The target is 7,8-dihydroneopterin aldolase from Rhodospirillales.

Target sequence: MVARGGARGARGVNDAPDAEGRRRLVFVRGLALQARLGVHPHEKAAPQRVVIGVELAVQDDAAPFSIGADDFRRVVDYERVVKAARAVAASGHTLLVETLAERIAEAALADPRVLRARITVEKPDAFPDAASVGVVIERIRPE

Starting minibinder sequence: GEEEEGEDEEELEEAERLFERLYRRLKNDPAFRRYLRRTRSGGDDPPVALAIFLFATSDLSDEEDELLLDFLEERAERRNRRQ

Predicted structure:
């Protein structure tokens, strides 16, 4: 019987903790916006409430070595993320919730320091007997 | 009304000046060029794509934020009325 550490996944996958130490997660949760979204006629007639989550893996130059400079330029500013999501929502009608999430992911990945974006888009008003429905997508910065 | 159109035109002129200034800085930026290529098939026209890129990557003043967001909303409203 061999004891197992909680950090180990499937065998052979290199998830070494040292490789993960050079990244920071930046997030926005529960961002409520009005968006033109959906394929149904009533959805095309007016904006609806959406709730957006963004989680970004960002390169962290100081993470394994020291406390970094106390300077905005060193980090990805979550205010920019909020503003980018608002801009995407304001820019026209999107048919699919997946597409809205993808557009937000592309905007977030426009900053070259962002390595991965995980986007959640919820439609809390789609069904009266569900708290919300929606998607979660994840995208990795293309090389 | 017509008074609304006058205010919208003034804001559009300010947004155009901001676009021209910032586009001149960014036209050769590899990140901006990559963003344009990746979002071209999504249907956004170049000014919309530039505005979104600026929000995502730049430190904009509150005044710049407002101008760009108003520009996006106005453009989207005009497209909706045509459809």
């Amino acid at each position: 019987m061999v004891a197992r550490g909680g950090a180990r996944g499937a065998r052979g996958v290199n998830d070494a903790p040292d490789a993960e130490g050079r990244r920071r997660l930046v997030f926005v949760r529960g961002l409520a916006l009005q968006a033109r979204l959906g394929v149904h006629p009533h959805e095309k007639a007016a904006p609806q409430r959406v709730v957006i989550g963004v989680e970004l893996a960002v390169q962290d130059d100081a993470a394994p070595f020291s406390i970094g400079a106390d300077d905005f330029r060193r980090v990805v500013d979550y205010e920019r993320v909020v503003k980018a999501a608002r801009a995407v929502a304001a820019s026209g009608h999107t048919l699919l919730v997946e597409t809205l999430a993808e557009r937000i992911a592309e905007a977030a990945l426009a900053d070259p320091r962002v390595l991965r974006a995980r986007i959640t888009v919820e439609k809390p008003d789609a069904f009266p007997d569900a708290a919300s429905v929606g998607v979660v997508i994840e995208r990795i910065r293309p090389e | 009304g017509e008074e609304e159109e006058g205010e919208d035109e003034e804001e559009l002129e300010e947004a155009e000046r901001l676009f021209e200034r910032l586009y001149r800085r960014l036209k050769n930026d590899p990140a901006f060029r990559r963003y344009l290529r990746r979002t071209r098939s999504g249907g956004d026209d170049p000014p919309v794509a530039l505005a979104i890129f600026l929000f995502a990557t730049s430190d904009l003043s509150d005044e710049e934020d407002e101008l760009l967001l108003d520009f996006l909303e106005e453009r989207a409203e005009r497209r909706n009325r045509r459809q």

All structures and effects described here come from computational prediction, and real binding may differ.

Problem: Binder Thr39 rests against target Glu106, Leu60 and Glu73 graze the target, and Ala31 makes no steady contact. Is A31L+T39E+L60Q+E73M predicted to strengthen or weaken the complex?

Solution: It weakens it greatly, leaving no reliable pose. Glu39 may be repelled by target Glu106, though any of the four replacements could contribute.

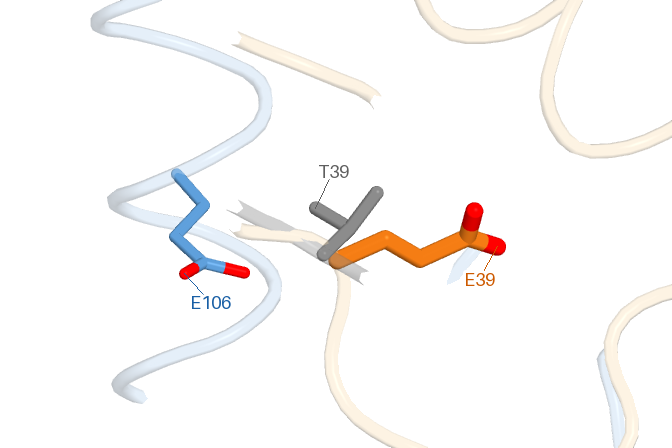
T39E beside target Glu106, with the old side chain gray, the new one orange and target residues blue. Dashes in these pictures mark polar contacts in a single prediction; only those that persist from model to model count as bonds in the text.

Problem: Binder Ile52 and Phe55 cover the target helix around Ala87, while Asp59 and Asp65 pair with target Arg80 and Lys83. Is predicted binding impaired by I52L+F55R+D59S+D65G?

Solution: Yes, severely, with no convincing placement. Removing two acids and adding an arginine probably suits this positively charged helix poorly.

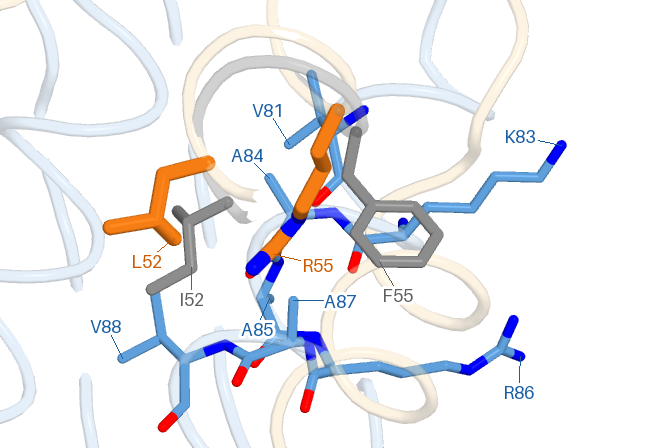
F55R and I52L, overlaid on the earlier pose, near target Lys83, Ala84, Ala87 and Val88.

Problem: Binder Tyr35 touches target Glu106, Gly42 has no steady partner, Phe55 covers target Lys83, Ala84 and Ala87, and Asp65 pairs with Lys83. What is the expected outcome of Y35F+G42L+F55A+D65E?

Solution: Binding likely improves, and this becomes the best design so far. Phe35 reaches target Ala107 and Ala110, Leu42 lies against target Arg103, and Glu65 forms a salt bridge with target Arg86. Ala55 only brushes the target, perhaps letting the helices settle closer. The four share the credit.

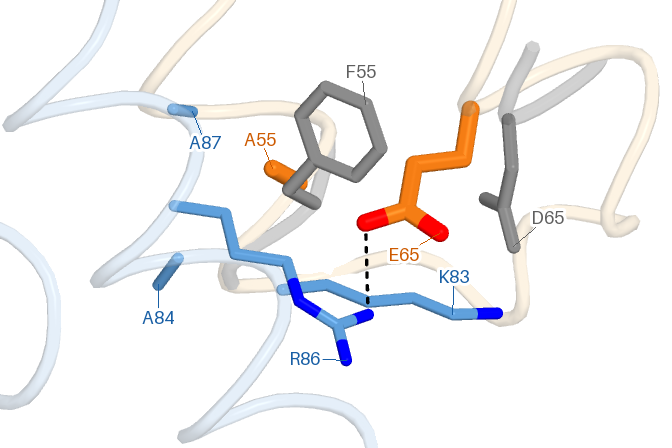
F55A and D65E near target Lys83, Ala84, Arg86 and Ala87.

Problem: Binder Leu42 touches target Arg103, and Glu65 contacts target Lys83 and Arg86. How does modelled binding shift, if at all, with L42I+E65D?

Solution: It shifts downward. Both positions keep their partners, although binder Phe35 loses target Ala107. Earlier branching or a shorter acid may fit less well, but the contacts offer little explanation.

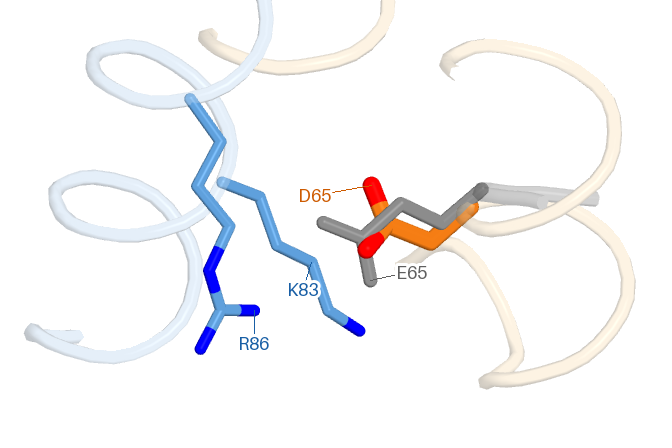
E65D with target Lys83 and Arg86.

Problem: Binder Phe35 and Thr57 meet target Ala110, Arg38 pairs with target Glu106, and Ala55 brushes the helix around target Ala84. Is F35K+R38L+A55L+T57I likely to hurt the interaction?

Solution: Yes, it likely hurts badly, and no dependable pose emerges. Putting a charge against the target's alanines and enlarging position 55 are both plausible causes.

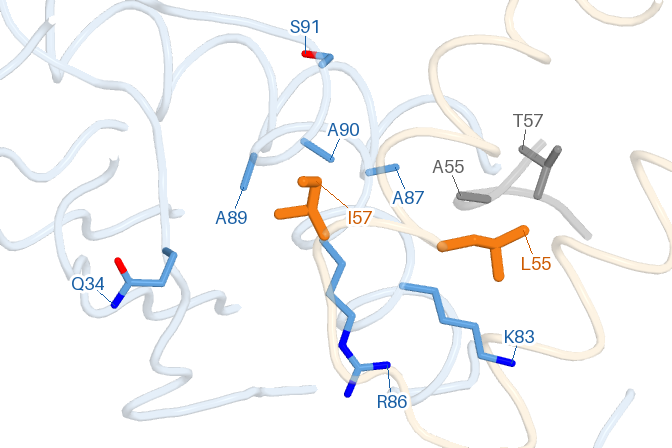
T57I and A55L, overlaid on the earlier pose, with target Lys83, Arg86, Ala87 and Ala90.

Problem: Binder Val48 grazes target Ser91, and Ala51 has no steady contact. Does V48A+A51V strengthen or weaken the predicted complex?

Solution: It strengthens it, and this variant becomes the best design so far. Ala48 still grazes Ser91, and Val51 just reaches target Ala87. Binder Ile52 gains target Ala107, and binder Arg40 makes a backbone hydrogen bond with target Glu106, which Phe35 and Arg38 stop packing against. Moving bulk along the helix may seat the binder better.

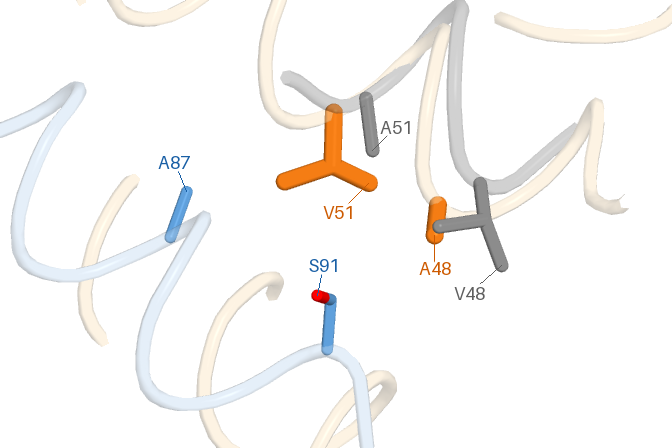
V48A and A51V near target Ala87 and Ser91.

Problem: Binder Phe53 touches target Ala110, and Leu72 spans target Ala87, Ala90 and Ser91. Is expected binding impaired by F53Y+L72A?

Solution: Yes, heavily. Tyr53 keeps its contact, but Ala72 loses all three. Uncovering that largely nonpolar patch is the likelier cause, though the added hydroxyl may also matter.

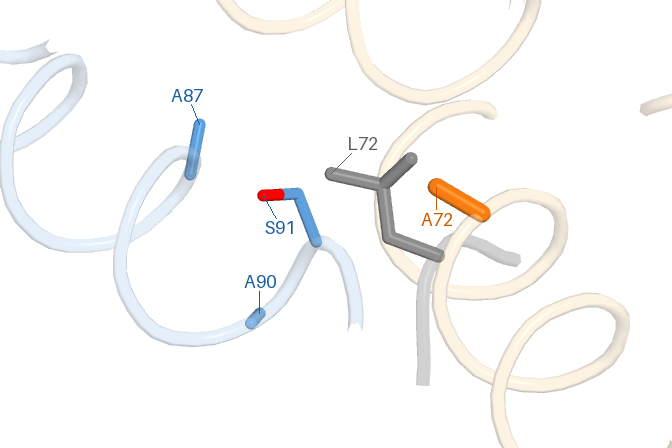
L72A opposite target Ala87, Ala90 and Ser91.

Problem: Binder Asp62 forms a salt bridge with target Lys83, and Leu72 covers the patch around target Ala90. What outcome is expected from D62Q+L72W?

Solution: Binding is likely much poorer than in the best design so far, with no trustworthy pose. A charge pair is removed, and tryptophan may be too large where leucine fits.

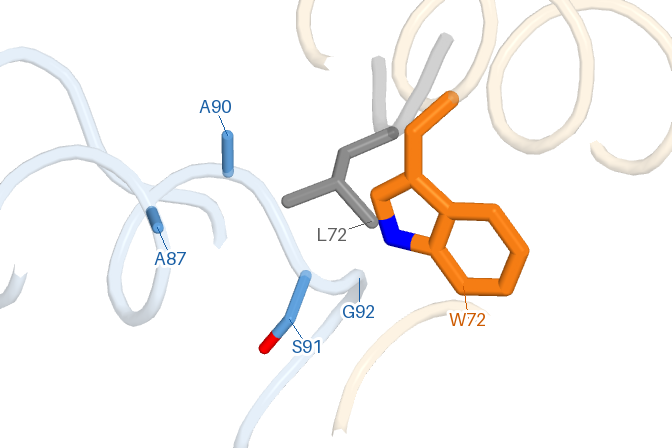
L72W with target Ala87, Ala90, Ser91 and Gly92.

Problem: Binder Arg38 sits near the like-charged target Arg141, and Val51 grazes target Ala87. Which way, if any, does R38K+V51K move predicted binding?

Solution: Sharply downward. The binder shifts position, Lys38 meets target Glu106, and Lys51 finds no steady partner. Binder Arg40 and Ser41 each lose a hydrogen bond to the target. A charge beside the alanine-rich helix may be what displaces the binder.

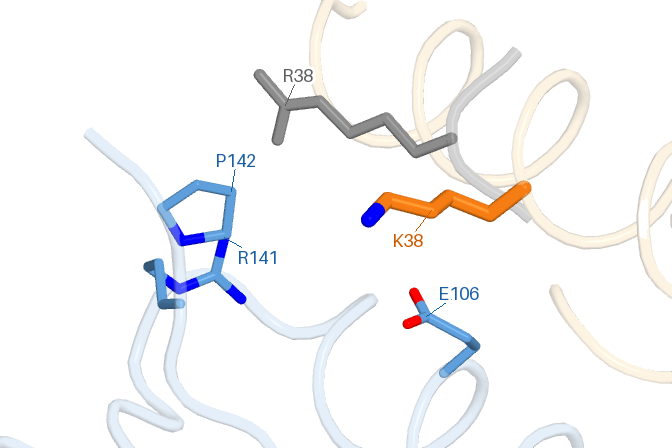
R38K with target Glu106, Arg141 and Pro142.

Problem: Binder Ile52 lies against target Ala87, Val88 and Ala107, and Glu77 pairs with target Arg36. Is I52L+E77V expected to hurt the interaction?

Solution: Yes, it likely does serious harm. Leu52 keeps those partners and adds target Ala84, but the salt bridge disappears, as does binder Arg40's hydrogen bond. Either the lost charge or the altered shape at 52 could be responsible.

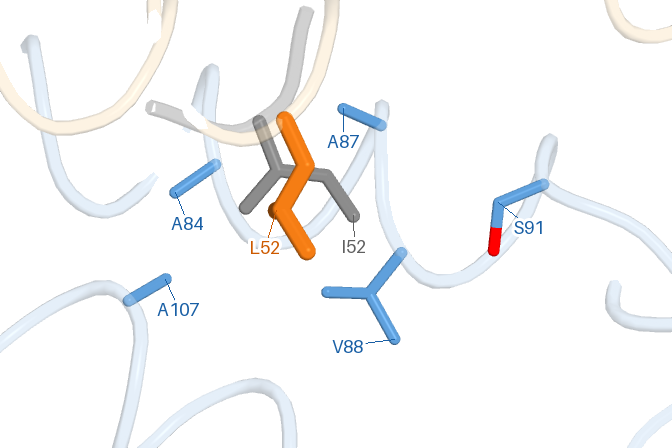
I52L among target Ala84, Ala87, Val88 and Ala107.

Problem: Binder Asp62 pairs with target Lys83, and Glu73 touches target Ala90. Is the modelled complex stronger or weaker with D62Q+E73W?

Solution: Neither, so the best design so far stays. Gln62 loses its contact, while Trp73 spreads over target Gln34, Arg36, Pro47 and Ala90. These effects may cancel, or both may be small. Since D62Q is tolerated here, L72W looks the likelier cause of the earlier D62Q+L72W loss.

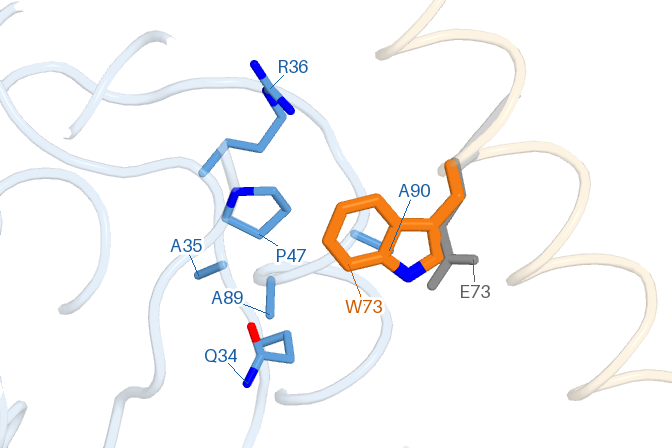
E73W with target Gln34, Arg36, Pro47 and Ala90.

Problem: Binder Leu42, Ala48, Phe53 and Glu77 meet target Arg103, Ser91, Ala110 and Arg36, respectively. Does L42F+A48V+F53M+E77K impair predicted binding?

Solution: No, it is roughly preserved, and nothing is carried forward. Phe42 adds target Glu106, Val48 still grazes Ser91, Met53 loses contact, and Lys77 gives up the salt bridge. That bridge seems dispensable, which points toward I52L in the earlier I52L+E77V loss.

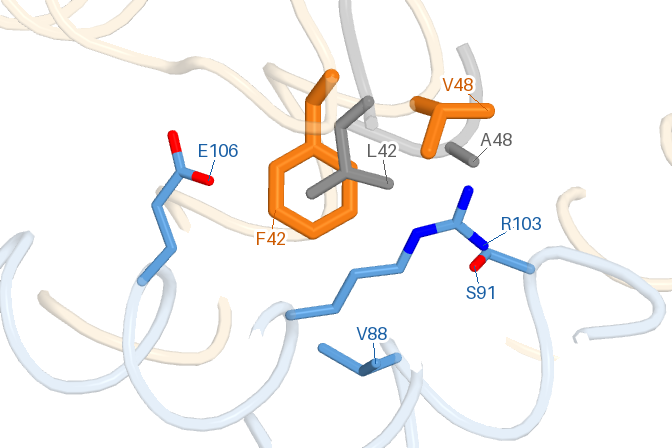
L42F and A48V with target Val88, Ser91, Arg103 and Glu106.

Problem: Binder Leu69 lies on target Arg86 and Ala87, while Ala48, Ser61 and Asn80 graze target Ser91, Lys83 and Lys44. How is A48L+S61D+L69N+N80Y expected to compare with the best design so far?

Solution: Binding is likely impaired. Leu48 sits more firmly on Ser91, and Asp61 and Tyr80 remain marginal. Asn69 touches target Ala90 instead of its former partners, and binder Asp62 loses its salt bridge. A polar amide probably covers this surface less well than leucine.

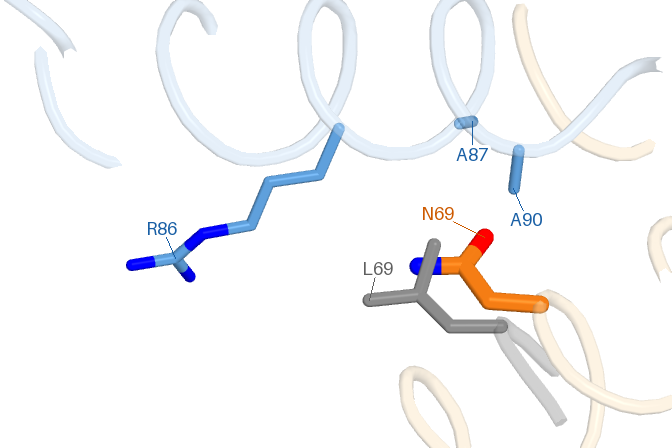
L69N near target Arg86, Ala87 and Ala90.

Problem: Binder Phe35 covers target Ala107 and Ala110, Thr39 touches target Glu106, Ser41 hydrogen-bonds to target Arg103, and Asp59 pairs with target Arg80. How does computed binding shift with F35Y+T39D+S41Q+D59Y?

Solution: It falls. Asp39 gains a salt bridge with Arg103, but Tyr35 leaves the alanines for Glu106, Gln41 loses the hydrogen bonds, and Tyr59 has no steady partner. The losses apparently outweigh the gains.

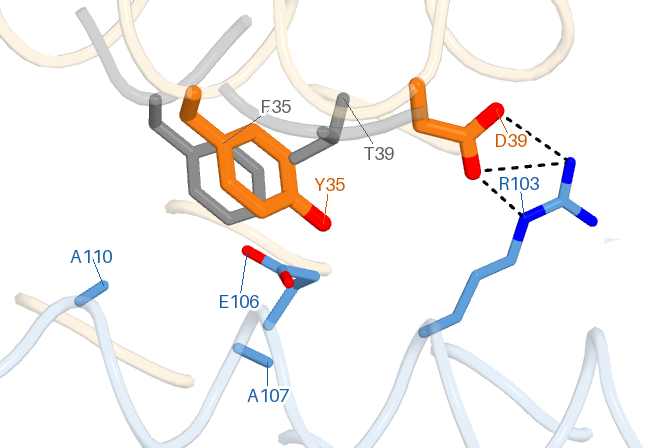
F35Y and T39D with target Arg103, Glu106, Ala107 and Ala110.

Problem: Binder Arg38 lies near target Arg141, and Glu77 pairs with target Arg36. Is R38M+E77A likely to harm the interaction?

Solution: No, it probably stays the same, and the variant is not kept. Met38 rests on target Pro142, and Ala77 loses contact. Relief of repulsion may offset the lost bridge, or neither charge may matter much.

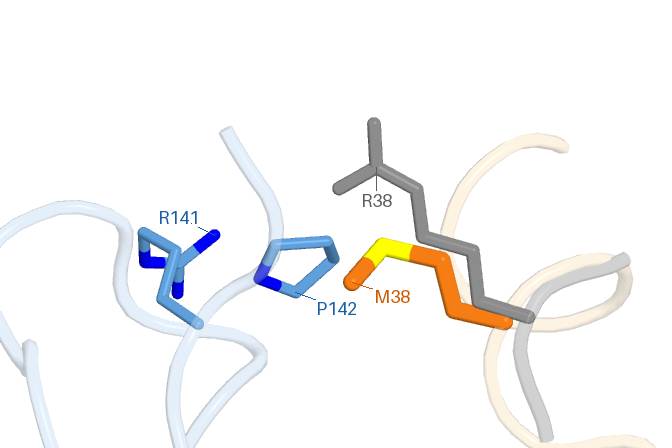
R38M beside target Arg141 and Pro142.

Problem: Binder Ser41 hydrogen-bonds to target Arg103, Ala55 touches target Lys83 and Ala84, Ala56 touches target Ala107, and Asn80 grazes target Lys44. Is S41Q+A55Q+A56Q+N80Q predicted to strengthen or weaken the complex?

Solution: It weakens it greatly, even though Gln41 and Gln80 add contacts. Gln55 loses Ala84, Gln56 moves to target Ala110, and binder Asp59 loses its salt bridge. Long polar side chains probably fit poorly where alanines face alanines.

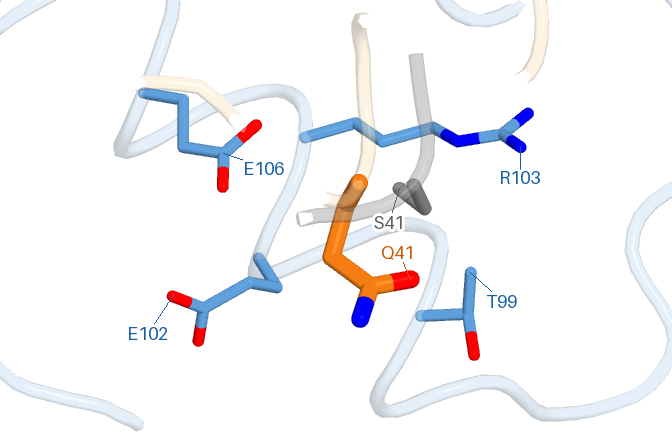
S41Q with target Thr99, Glu102, Arg103 and Glu106.

The best design overall carries Y35F+G42L+V48A+A51V+F55A+D65E and is predicted to bind far better than the starting one.

Final sequence: GEEEEGEDEEELEEAERLFERLYRRLKNDPAFRRFLRRTRSLGDDPPAALVIFLAATSDLSDEEEELLLDFLEERAERRNRRQ

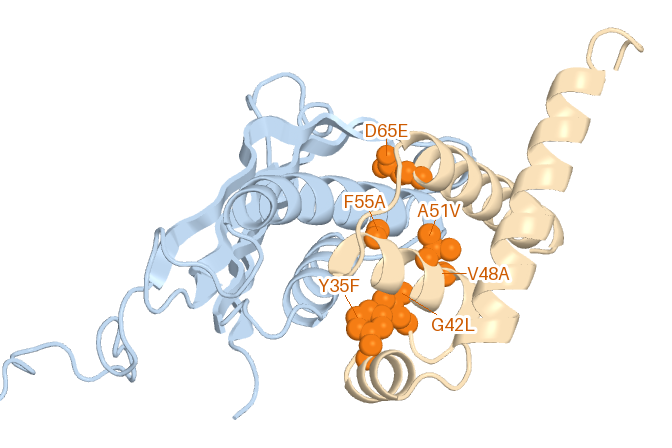
The final complex, target pale blue and binder pale orange, with side chains that differ from the start as orange spheres.

The predictions favor close nonpolar packing on the target's two alanine-rich helices. Binder Ile52 touches both, Leu69 and Leu72 cover the stretch around target Ala87, Phe35 lies on target Ala107 and Ala110, and small alanines suit binder positions 55 and 56. Around this core, they favor binder acids at 59 and 65 facing target Arg80 and Arg86, with Ser41 and a large nonpolar residue at 42 beside target Arg103. Binder positions 38, 62, 73 and 77 appear more forgiving.

The replacements to avoid, each inferred from combined changes, are charged or long polar side chains in the core, a much smaller or larger residue at 72, and leucine at 52. Extra contacts alone do not ensure better predicted binding.